# Nanobody mutations against a 6-phosphogluconate dehydrogenase NADP-binding domain

The target is a 6-phosphogluconate dehydrogenase NADP-binding domain-containing protein from a Pelagibacteraceae bacterium.

Target sequence: MVNFDEGLIMRIGFIGLGNVGGKLASNLFNNNFDLTVFDKDNEVLNQFKNKGTKVASSIEQLVSNNDILITCLPSPEACNEVIESSKGIAAYIKENQIWMEMSTTDEDQLKNMLYL

Starting nanobody, numbered sequentially along the chain: QVQLVQSGGGLVQAGGSLRLSCAASVRSARIILMGWYRQAPGKQRELVADILAGIFKRYADSGKGRFTISRDNAKNTVYLQMNRLKPEDTAVYYCHAIYLDEDDSDAWGQGTQVTVSS

Co-folded model of the target and the binder:
Amino acid sequence: MVNFDEGLIMRIGFIGLGNVGGKLASNLFNNNFDLTVFDKDNEVLNQFKNKGTKVASSIEQLVSNNDILITCLPSPEACNEVIESSKGIAAYIKENQIWMEMSTTDEDQLKNMLYL
Amino acid sequence: QVQLVQSGGGLVQAGGSLRLSCAASVRSARIILMGWYRQAPGKQRELVADILAGIFKRYADSGKGRFTISRDNAKNTVYLQMNRLKPEDTAVYYCHAIYLDEDDSDAWGQGTQVTVSS
Repeated sequence: MVNFDEGLIMRIGFIGLGNVGGKLASNLFNNNFDLTVFDKDNEVLNQFKNKGTKVASSIEQLVSNNDILITCLPSPEACNEVIESSKGIAAYIKENQIWMEMSTTDEDQLKNMLYL
Repeated sequence: QVQLVQSGGGLVQAGGSLRLSCAASVRSARIILMGWYRQAPGKQRELVADILAGIFKRYADSGKGRFTISRDNAKNTVYLQMNRLKPEDTAVYYCHAIYLDEDDSDAWGQGTQVTVSS
């Protein structure tokens, strides 16, 4: 039986279920992480739901219910919409949450967007 | 395609220590999760420890307090320090990684035997 050593179960919210992001999210789920997923495409979101993965109905719900946020998006336009729109991550993210942006190829950085 | 190359392992007396290493041999992959599994004869493969994004660590109860996972991000290398080894730690240890790639998303190392004698 596997238990988290740090005494807490870290809830992970994952946005971006395209070809690459969907594979990554599926692997995290299959490795027993506490994972909730979101994508604006309801067809792909329902595929994850049908496999037993928790899904969010909005970016707000995803951000509000998780400790770690992961984004894996196919383009700068998708990133801007998910992050900076009026209903995007920036509108809802709080201090003490960690955001890991995986869409970039910059291997030297983990992104913590907000620490208040 | 990511290839994982393991080193370390071997025969050690109970109470001893070993350090396992696992390096990713390709530079283009972004690896989000690295970890260690083990499989003893007649047993299912089980998670020992993993590390998400180089910072969030998980440990199985069997090695908790005795084993430490760490990652050197510059070398894409994960380590498992195993202290106070017991005969029941005897197993083949496998490195595992989850990564971003167009065609594949995980890889396994070749396995290394750890034998703990009484």

All structures and effects below come from a prediction model, and real binding may differ.

## The CDRs around target N27 and M100

The first variant carries I98E in the binder's CDR3 and is predicted to bind far more weakly than the starting design, our initial baseline. Binder I98 lies against N27 and N31 on a target helix, and with glutamate there the model cannot place the nanobody reliably. Those neighbours are polar, but a charge sheltered between two proteins is costly unless it finds good partners, which may be the trouble here.

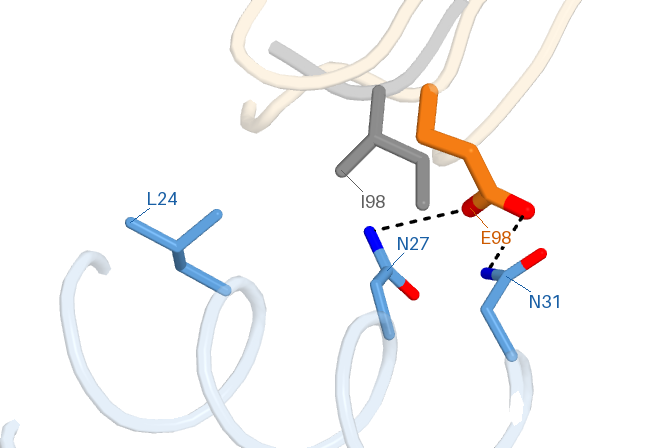
Binder mutation I98E beside target L24, N27 and N31, with the old side chain in gray, the new one in orange and target residues in blue. Only one of the repeated predictions is pictured each time, with dashes for its possible hydrogen bonds; the text goes by what most predictions agree on, which may be fewer bonds.

A53I, in CDR2, is predicted to strengthen binding. Both alanine and isoleucine touch M100 on a target strand, but the surroundings change: binder I32 gains target L28 and I70, and binder L52 gains target I12. Binder R58 loses its hydrogen bond to the backbone of target N32, and binder L100 loses target L24. The larger side chain probably helps the loops fill this hydrophobic surface. A53I joins the baseline.

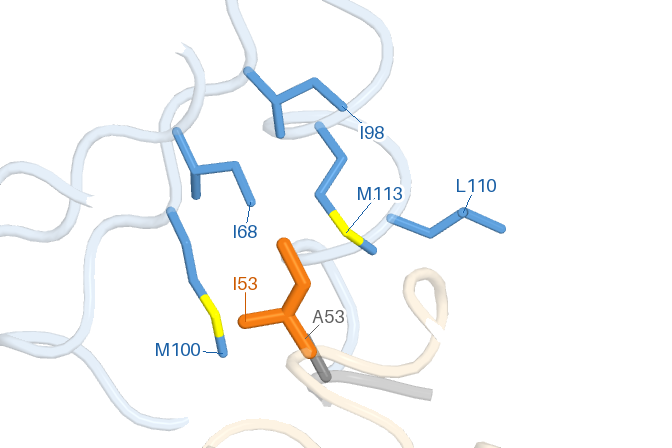
A53I in the binder, near target I68, I98, M100 and L110.

With R30I in CDR1 and I98L in CDR3 together, the predicted effect is negative. Binder R30 only grazes target M102 and T105, whereas isoleucine rests properly against M102. Leucine at 98 keeps the contact with target N27, and binder I32 trades target L28 for M100. These modest changes do not clearly explain the decline, and neither mutation can be blamed individually.

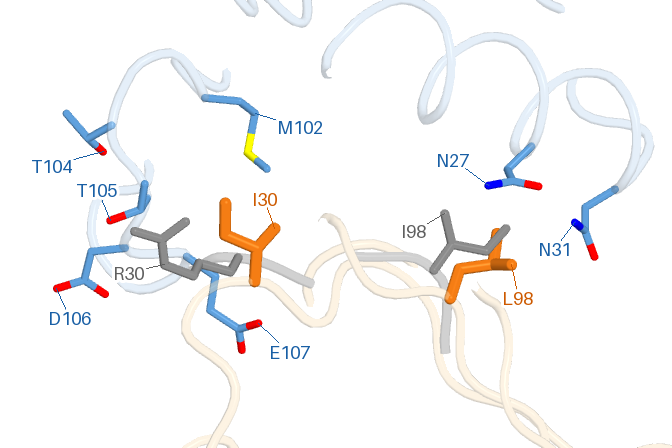
R30I and I98L in the binder, with target N27, N31, M102 and T105.

## CDR1 and CDR2 against the target's strands

Combining I31L in CDR1 with L52T in CDR2 makes the nanobody much less likely to bind, by the model. Binder I31 has no consistent target contact, while L52 sits against target I12 and F33. No dependable complex emerges for the variant. Putting a shorter, more polar threonine against that nonpolar pair is the obvious suspect, although I31L could also disturb its own loop.

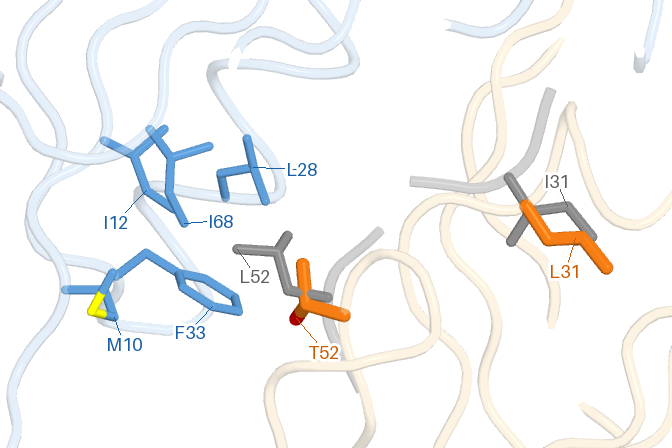
L52T and I31L in the binder, with target M10, I12, L28, F33 and I68.

L52Q on its own is predicted to be severely damaging. The leucine's contacts with target I12 and F33 give way to an uncertain binding position, and this time a single mutation is responsible. Glutamine is long enough to reach the same surface, but its amide needs hydrogen-bond partners that isoleucine and phenylalanine side chains cannot supply. This suggests that the site needs a hydrophobic residue.

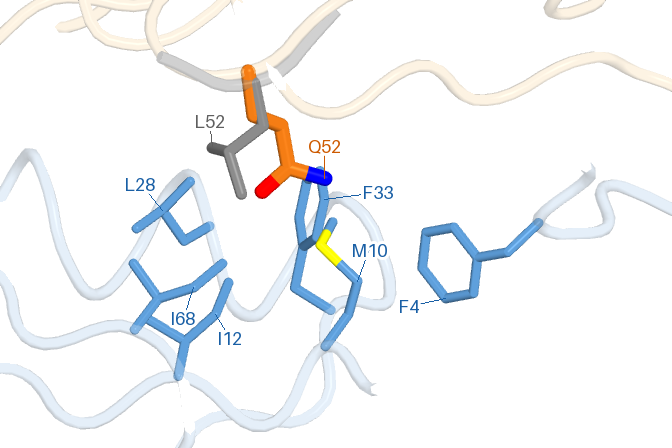
L52Q laid onto the baseline's pose, among target F4, M10, I12, L28, F33 and I68.

The next variant pairs L52I with R58L, both in CDR2, and is predicted to weaken binding greatly. In the baseline, binder R58 lies along target F4 and F33 and hydrogen-bonds to the backbone of target N31, while L52 meets I12 and F33. Again the model finds no convincing arrangement. Leucine cannot make the arginine's side-chain hydrogen bond, and isoleucine branches closer to the backbone than leucine does, so either change could spoil the fit around F33.

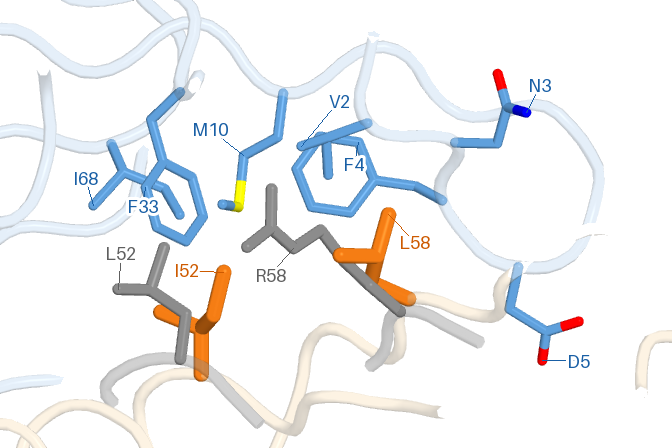
R58L and L52I in the binder, with target N3, F4, M10, F33 and I68.

F56N, also in CDR2, is predicted to bind more weakly. The binder's phenylalanine spans target M10, I68 and I98, but asparagine retains only M10. A small polar side chain apparently cannot replace the broad ring, and leaves the hydrophobic strand residues less covered.

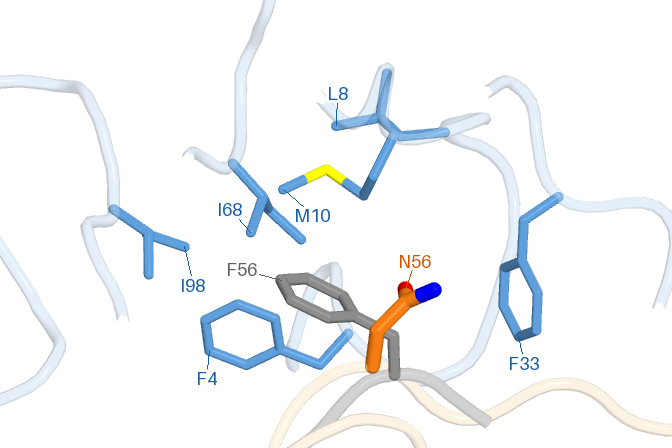
F56N in the binder, near target F4, M10, F33, I68 and I98.

For L33W in CDR1 plus L52W in CDR2, the predicted effect is strongly negative. Binder W52 keeps target I12 and F33 and adds I70 and M100, while W33 keeps target F33 but loses N31. The nanobody shifts and picks up some contacts elsewhere, but binder I32 leaves target L28 and I70, and framework Y37 loses its hydrogen bond to target N31. The bulky rings probably push the rest of the interface out of place. A side chain that reaches more of the target does not necessarily improve the whole design.

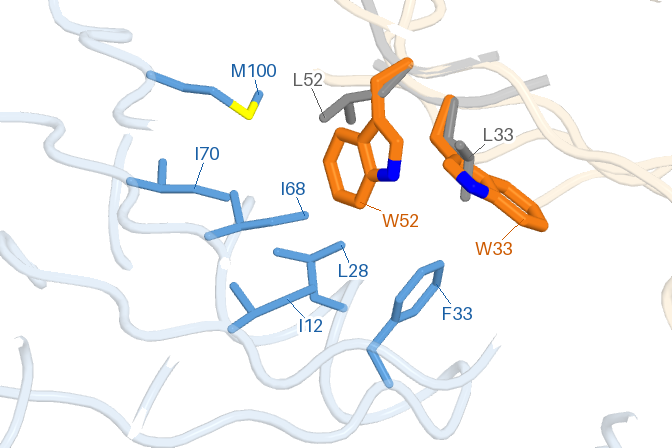
L52W and L33W, with the old binder laid onto the new pose, beside target I12, L28, F33, I70 and M100.

I32L in CDR1 together with I53L in CDR2 is predicted to be advantageous. Binder position 32 keeps target L28 and M102 and exchanges I70 for L24. Position 53 takes over I70 and adds M102 to its existing contact with M100. Further along CDR2, F56 gains target F4, R58 gains target N3, and K57 forms a backbone-to-backbone hydrogen bond with target D5, although L52 loses target I12.

Leucine and isoleucine are isomers, so the gain plausibly comes from shape, with the pair sharing the hydrophobic surface more effectively. Their separate contributions are unknown, and both enter the baseline.

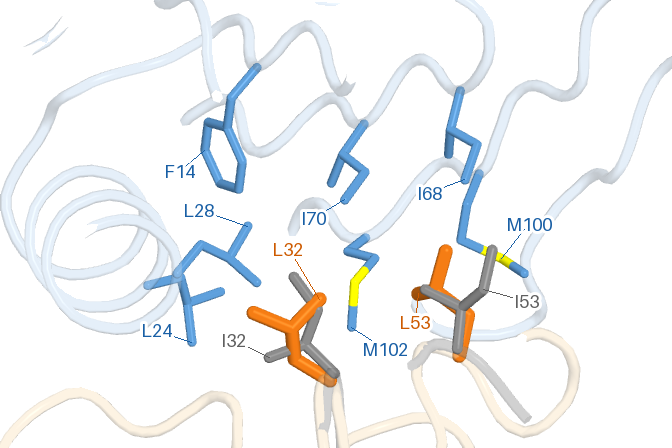
I32L and I53L in the binder, among target L24, L28, I70, M100 and M102.

## CDR3 along the target helix, and the edge of CDR2

S105A, in CDR3, is predicted to bind much more weakly. The binder's serine rests against target K23 and hydrogen-bonds to N27, while alanine only brushes them. Binder L53 also loses target I70, and Y59 loses target D5. Since the mutation removes just a hydroxyl, that group seems to matter for positioning the loop on the helix.

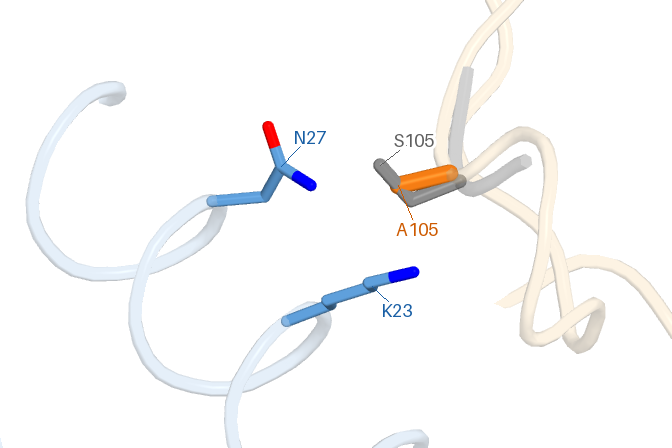
S105A in the binder, beside target K23 and N27.

Valine at the same position, S105V, is also predicted to be highly damaging. It makes only a faint contact with target N27 in place of the serine's hydrogen bond and K23 contact. Backbone hydrogen bonds from binder E102 to target N19 and from D103 to target K23 disappear, as does the contact between binder R58 and target F4. Added hydrophobic bulk does not appear to substitute for the hydroxyl, and may displace the neighbouring backbone.

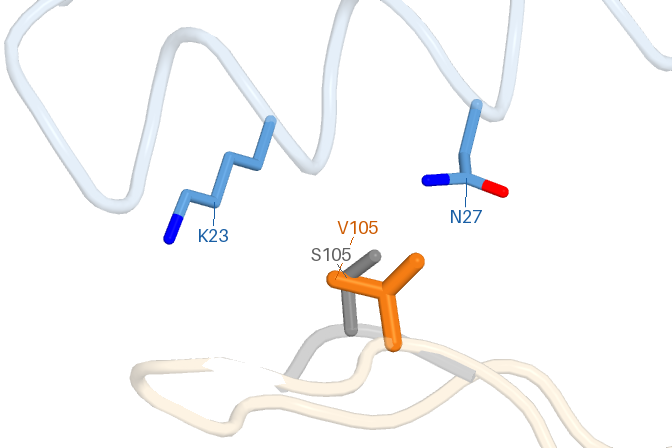
S105V in the binder, next to target K23 and N27.

When S105V is combined with A29S in CDR1, the variant is predicted to bind more weakly than the baseline, though the drop is smaller than with S105V alone. Here the valine lies against target K23 and L24, still without the bond to N27. Position 29 stays peripheral, its light contacts moving from target M102 and L110 to D108 and Q109. Binder L32, L33 and L53 lose target L24, N31 and I70, respectively. A29S may soften the penalty, but the contacts do not show how.

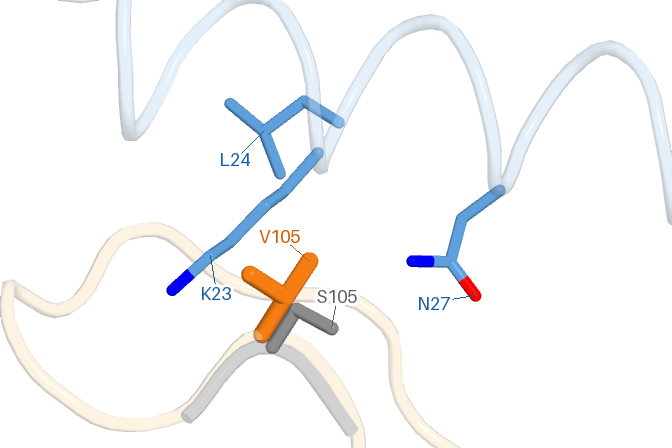
S105V from the variant that also carries A29S, with target K23, L24 and N27.

K57T, in CDR2, is predicted to weaken binding. The backbone hydrogen bond between binder K57 and target D5 is lost, and threonine merely skims target F4 and D5. That bond does not use the lysine side chain, so the effect is presumably indirect, perhaps through the β-branched threonine favouring a different local conformation.

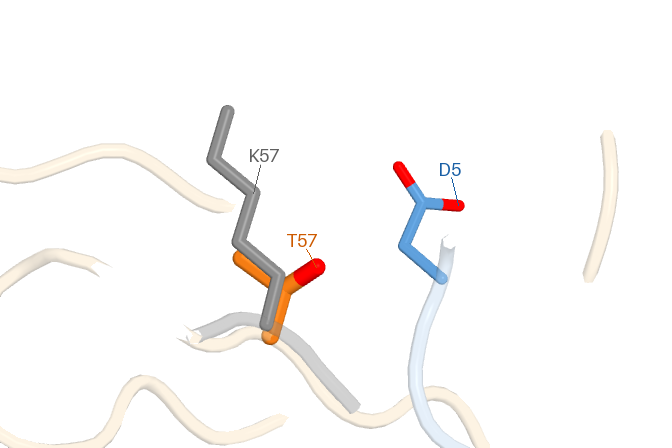
K57T in the binder, beside target D5.

A variant with both L100Q and S105R in CDR3 is far less likely to bind, by the model. Binder L100 contacts target V20, L24 and M102; glutamine keeps V20 and L24 and hydrogen-bonds to the M102 backbone. Arginine at 105 has no lasting contact in place of the serine's with K23 and N27. Binder D104 gains target K23, but the backbone bonds from E102 to target N19 and from D103 to target K23 are lost. Given the single mutations at 105, losing the serine could be enough to explain this, so L100Q is hard to judge.

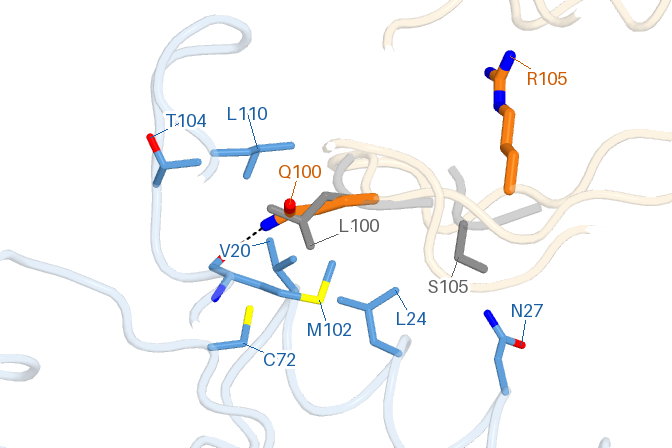
L100Q and S105R in the binder, with target V20, L24, N27 and M102.

D103S with S105P, again both in CDR3, has a large negative predicted effect. Binder position 103 loses its backbone hydrogen bond to target K23, and proline at 105 only grazes target N27. More distant contacts go too: binder L53 with target I70, R58 with target N3, and the backbone bond between D61 and target M1. Proline lacks the hydroxyl and restricts the backbone, while D103S removes a negative charge near a target lysine, so both could contribute.

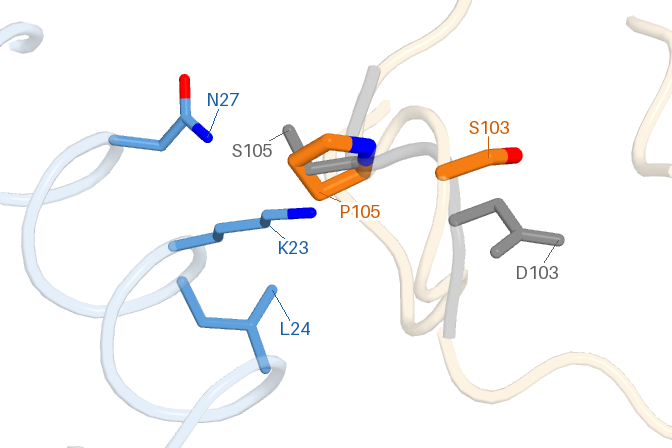
S105P and D103S in the binder, along target K23, L24 and N27.

## The hydrophobic patch and its rim

The CDR1 pair L32T and L33F is predicted to weaken binding severely. In the baseline, binder L32 covers target L24, L28 and M102, and L33 meets target N31 and F33. With both replaced, the model does not settle on a credible complex. Threonine may underfill a nonpolar site while phenylalanine crowds the one next door, but this variant cannot separate the two.

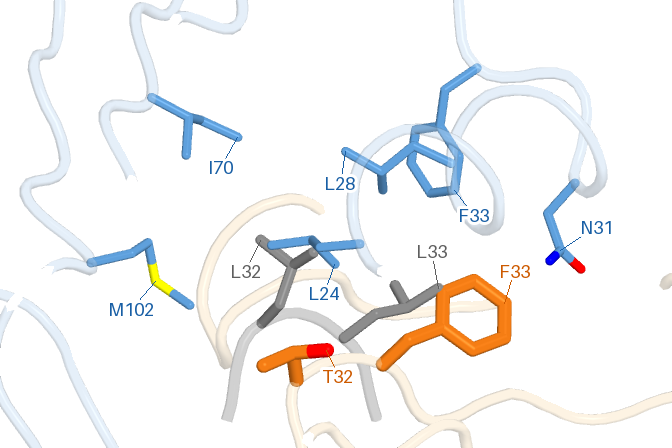
L32T and L33F in the binder, with target L24, L28, N31, F33 and M102.

K57T in CDR2 combined with L100A in CDR3 is predicted to bind more tightly. Threonine again gives up the backbone bond to target D5 and only brushes N3. Alanine has just a light touch on target V20, L24 and M102, where leucine made firm contact. Binder L47 loses target V2, and the backbone bonds from Y59 to target N3 and from D61 to target M1 vanish.

Because K57T alone is predicted to be damaging, the comparison points to L100A as the helpful mutation, at least alongside T57. The contacts do not explain the gain, since they are mostly losses. One possibility is that a smaller residue lets CDR3 sit more comfortably on the helix. Both mutations are carried into the baseline.

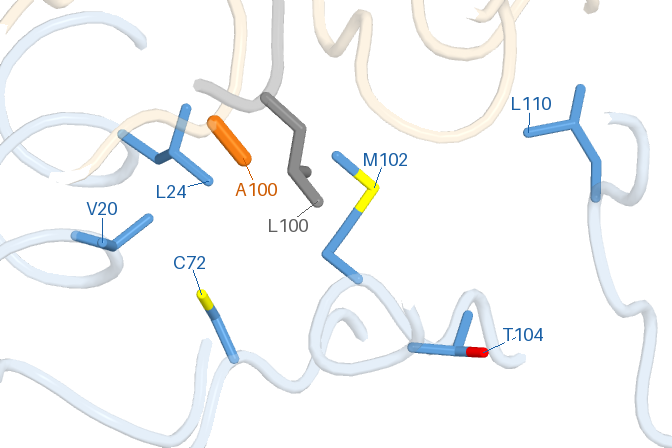
L100A from the variant that also carries K57T, near target V20, L24 and M102.

D106E, in CDR3, is predicted to be tolerated, with essentially no change in binding. The binder's aspartate has no persistent target contact, and the longer glutamate just reaches target N27. Binder S105 regains its hydrogen bond to N27, which is missing in the current baseline. Since that brings no clear benefit, this bond is probably not the serine's whole role. The baseline keeps D106.

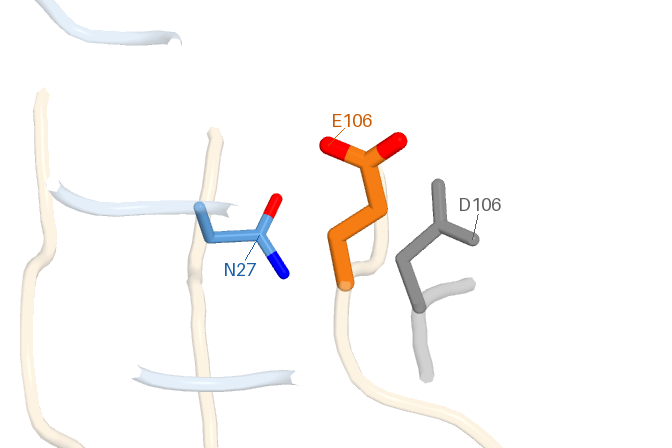
D106E in the binder, near target N27.

Putting R30I in CDR1 together with S105V in CDR3 is predicted to be very damaging. Isoleucine contacts target M102 and N112, where arginine only skimmed M102, T104 and T105. Valine touches target K23 just as serine does. However, the nanobody shifts, binder L53 loses target I70, and the backbone bonds from D101 to target K23 and from E102 to target N19 break. This resembles the loss of CDR3 backbone bonds with S105V alone, although R30I may add to it.

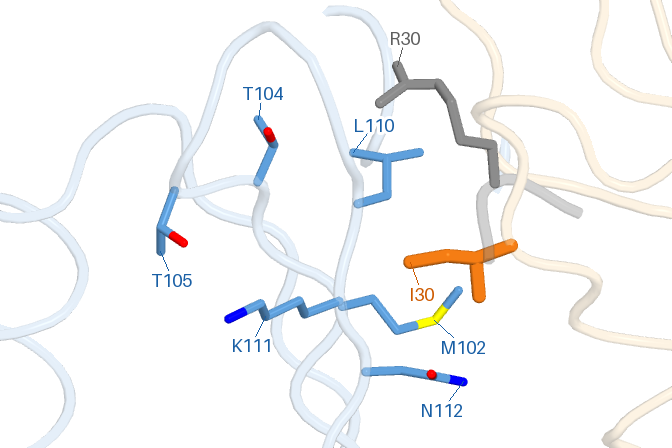
R30I from the variant that also carries S105V, with target M102, T104, T105 and N112.

## What this target wants from a binder

The best design overall is the baseline produced by K57T and L100A. Relative to the start it carries I32L, A53L, K57T and L100A, has a confidently modelled interface, and is predicted to bind far more tightly.

Final sequence: QVQLVQSGGGLVQAGGSLRLSCAASVRSARILLMGWYRQAPGKQRELVADILLGIFTRYADSGKGRFTISRDNAKNTVYLQMNRLKPEDTAVYYCHAIYADEDDSDAWGQGTQVTVSS

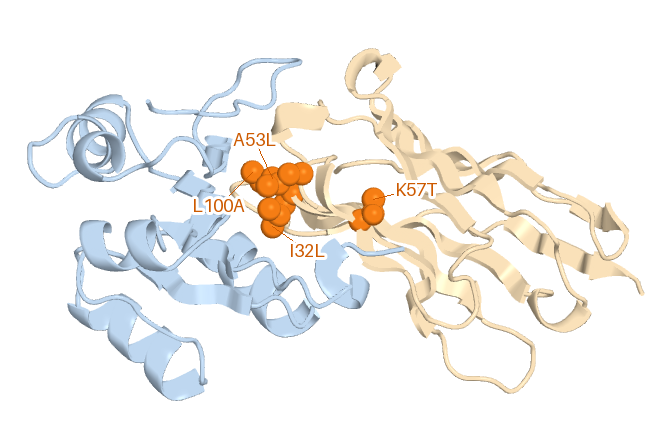
The whole final complex, with the target in pale blue, the binder in pale orange and the side chains that differ from the start as orange spheres.

The predictions favor well-fitted hydrophobic side chains over the target's nonpolar patch. Binder L32 covers target L24, L28 and M102, L53 covers I70 and M100, and the ring of F56 spans M10, I68 and I98. Around target F33, they favor keeping binder L33 and L52, along with R58, which also hydrogen-bonds to the backbone of target N31. Every variant that changes L52 fares much worse, whether the replacement is polar, differently branched or bulky, though only glutamine is tested alone.

Along the target helix, the model favors isoleucine at binder position 98 against N27, a small residue at 100, and serine at 105 beside K23. In this arrangement the backbone of binder D101 and E102 hydrogen-bonds to target K23, and E102 also bonds to N19 and rests on V20. Position 106 accepts either acidic residue, and T57 comes along with L100A without evidence of a benefit of its own.

The changes to avoid, according to the predictions, are glutamate at binder position 98, polar residues at 52 or 56, paired tryptophans at 33 and 52, and replacement of S105. Extra contacts are a poor guide by themselves here, as the model prefers side chains that let the hydrophobic patch and CDR3 fit at the same time.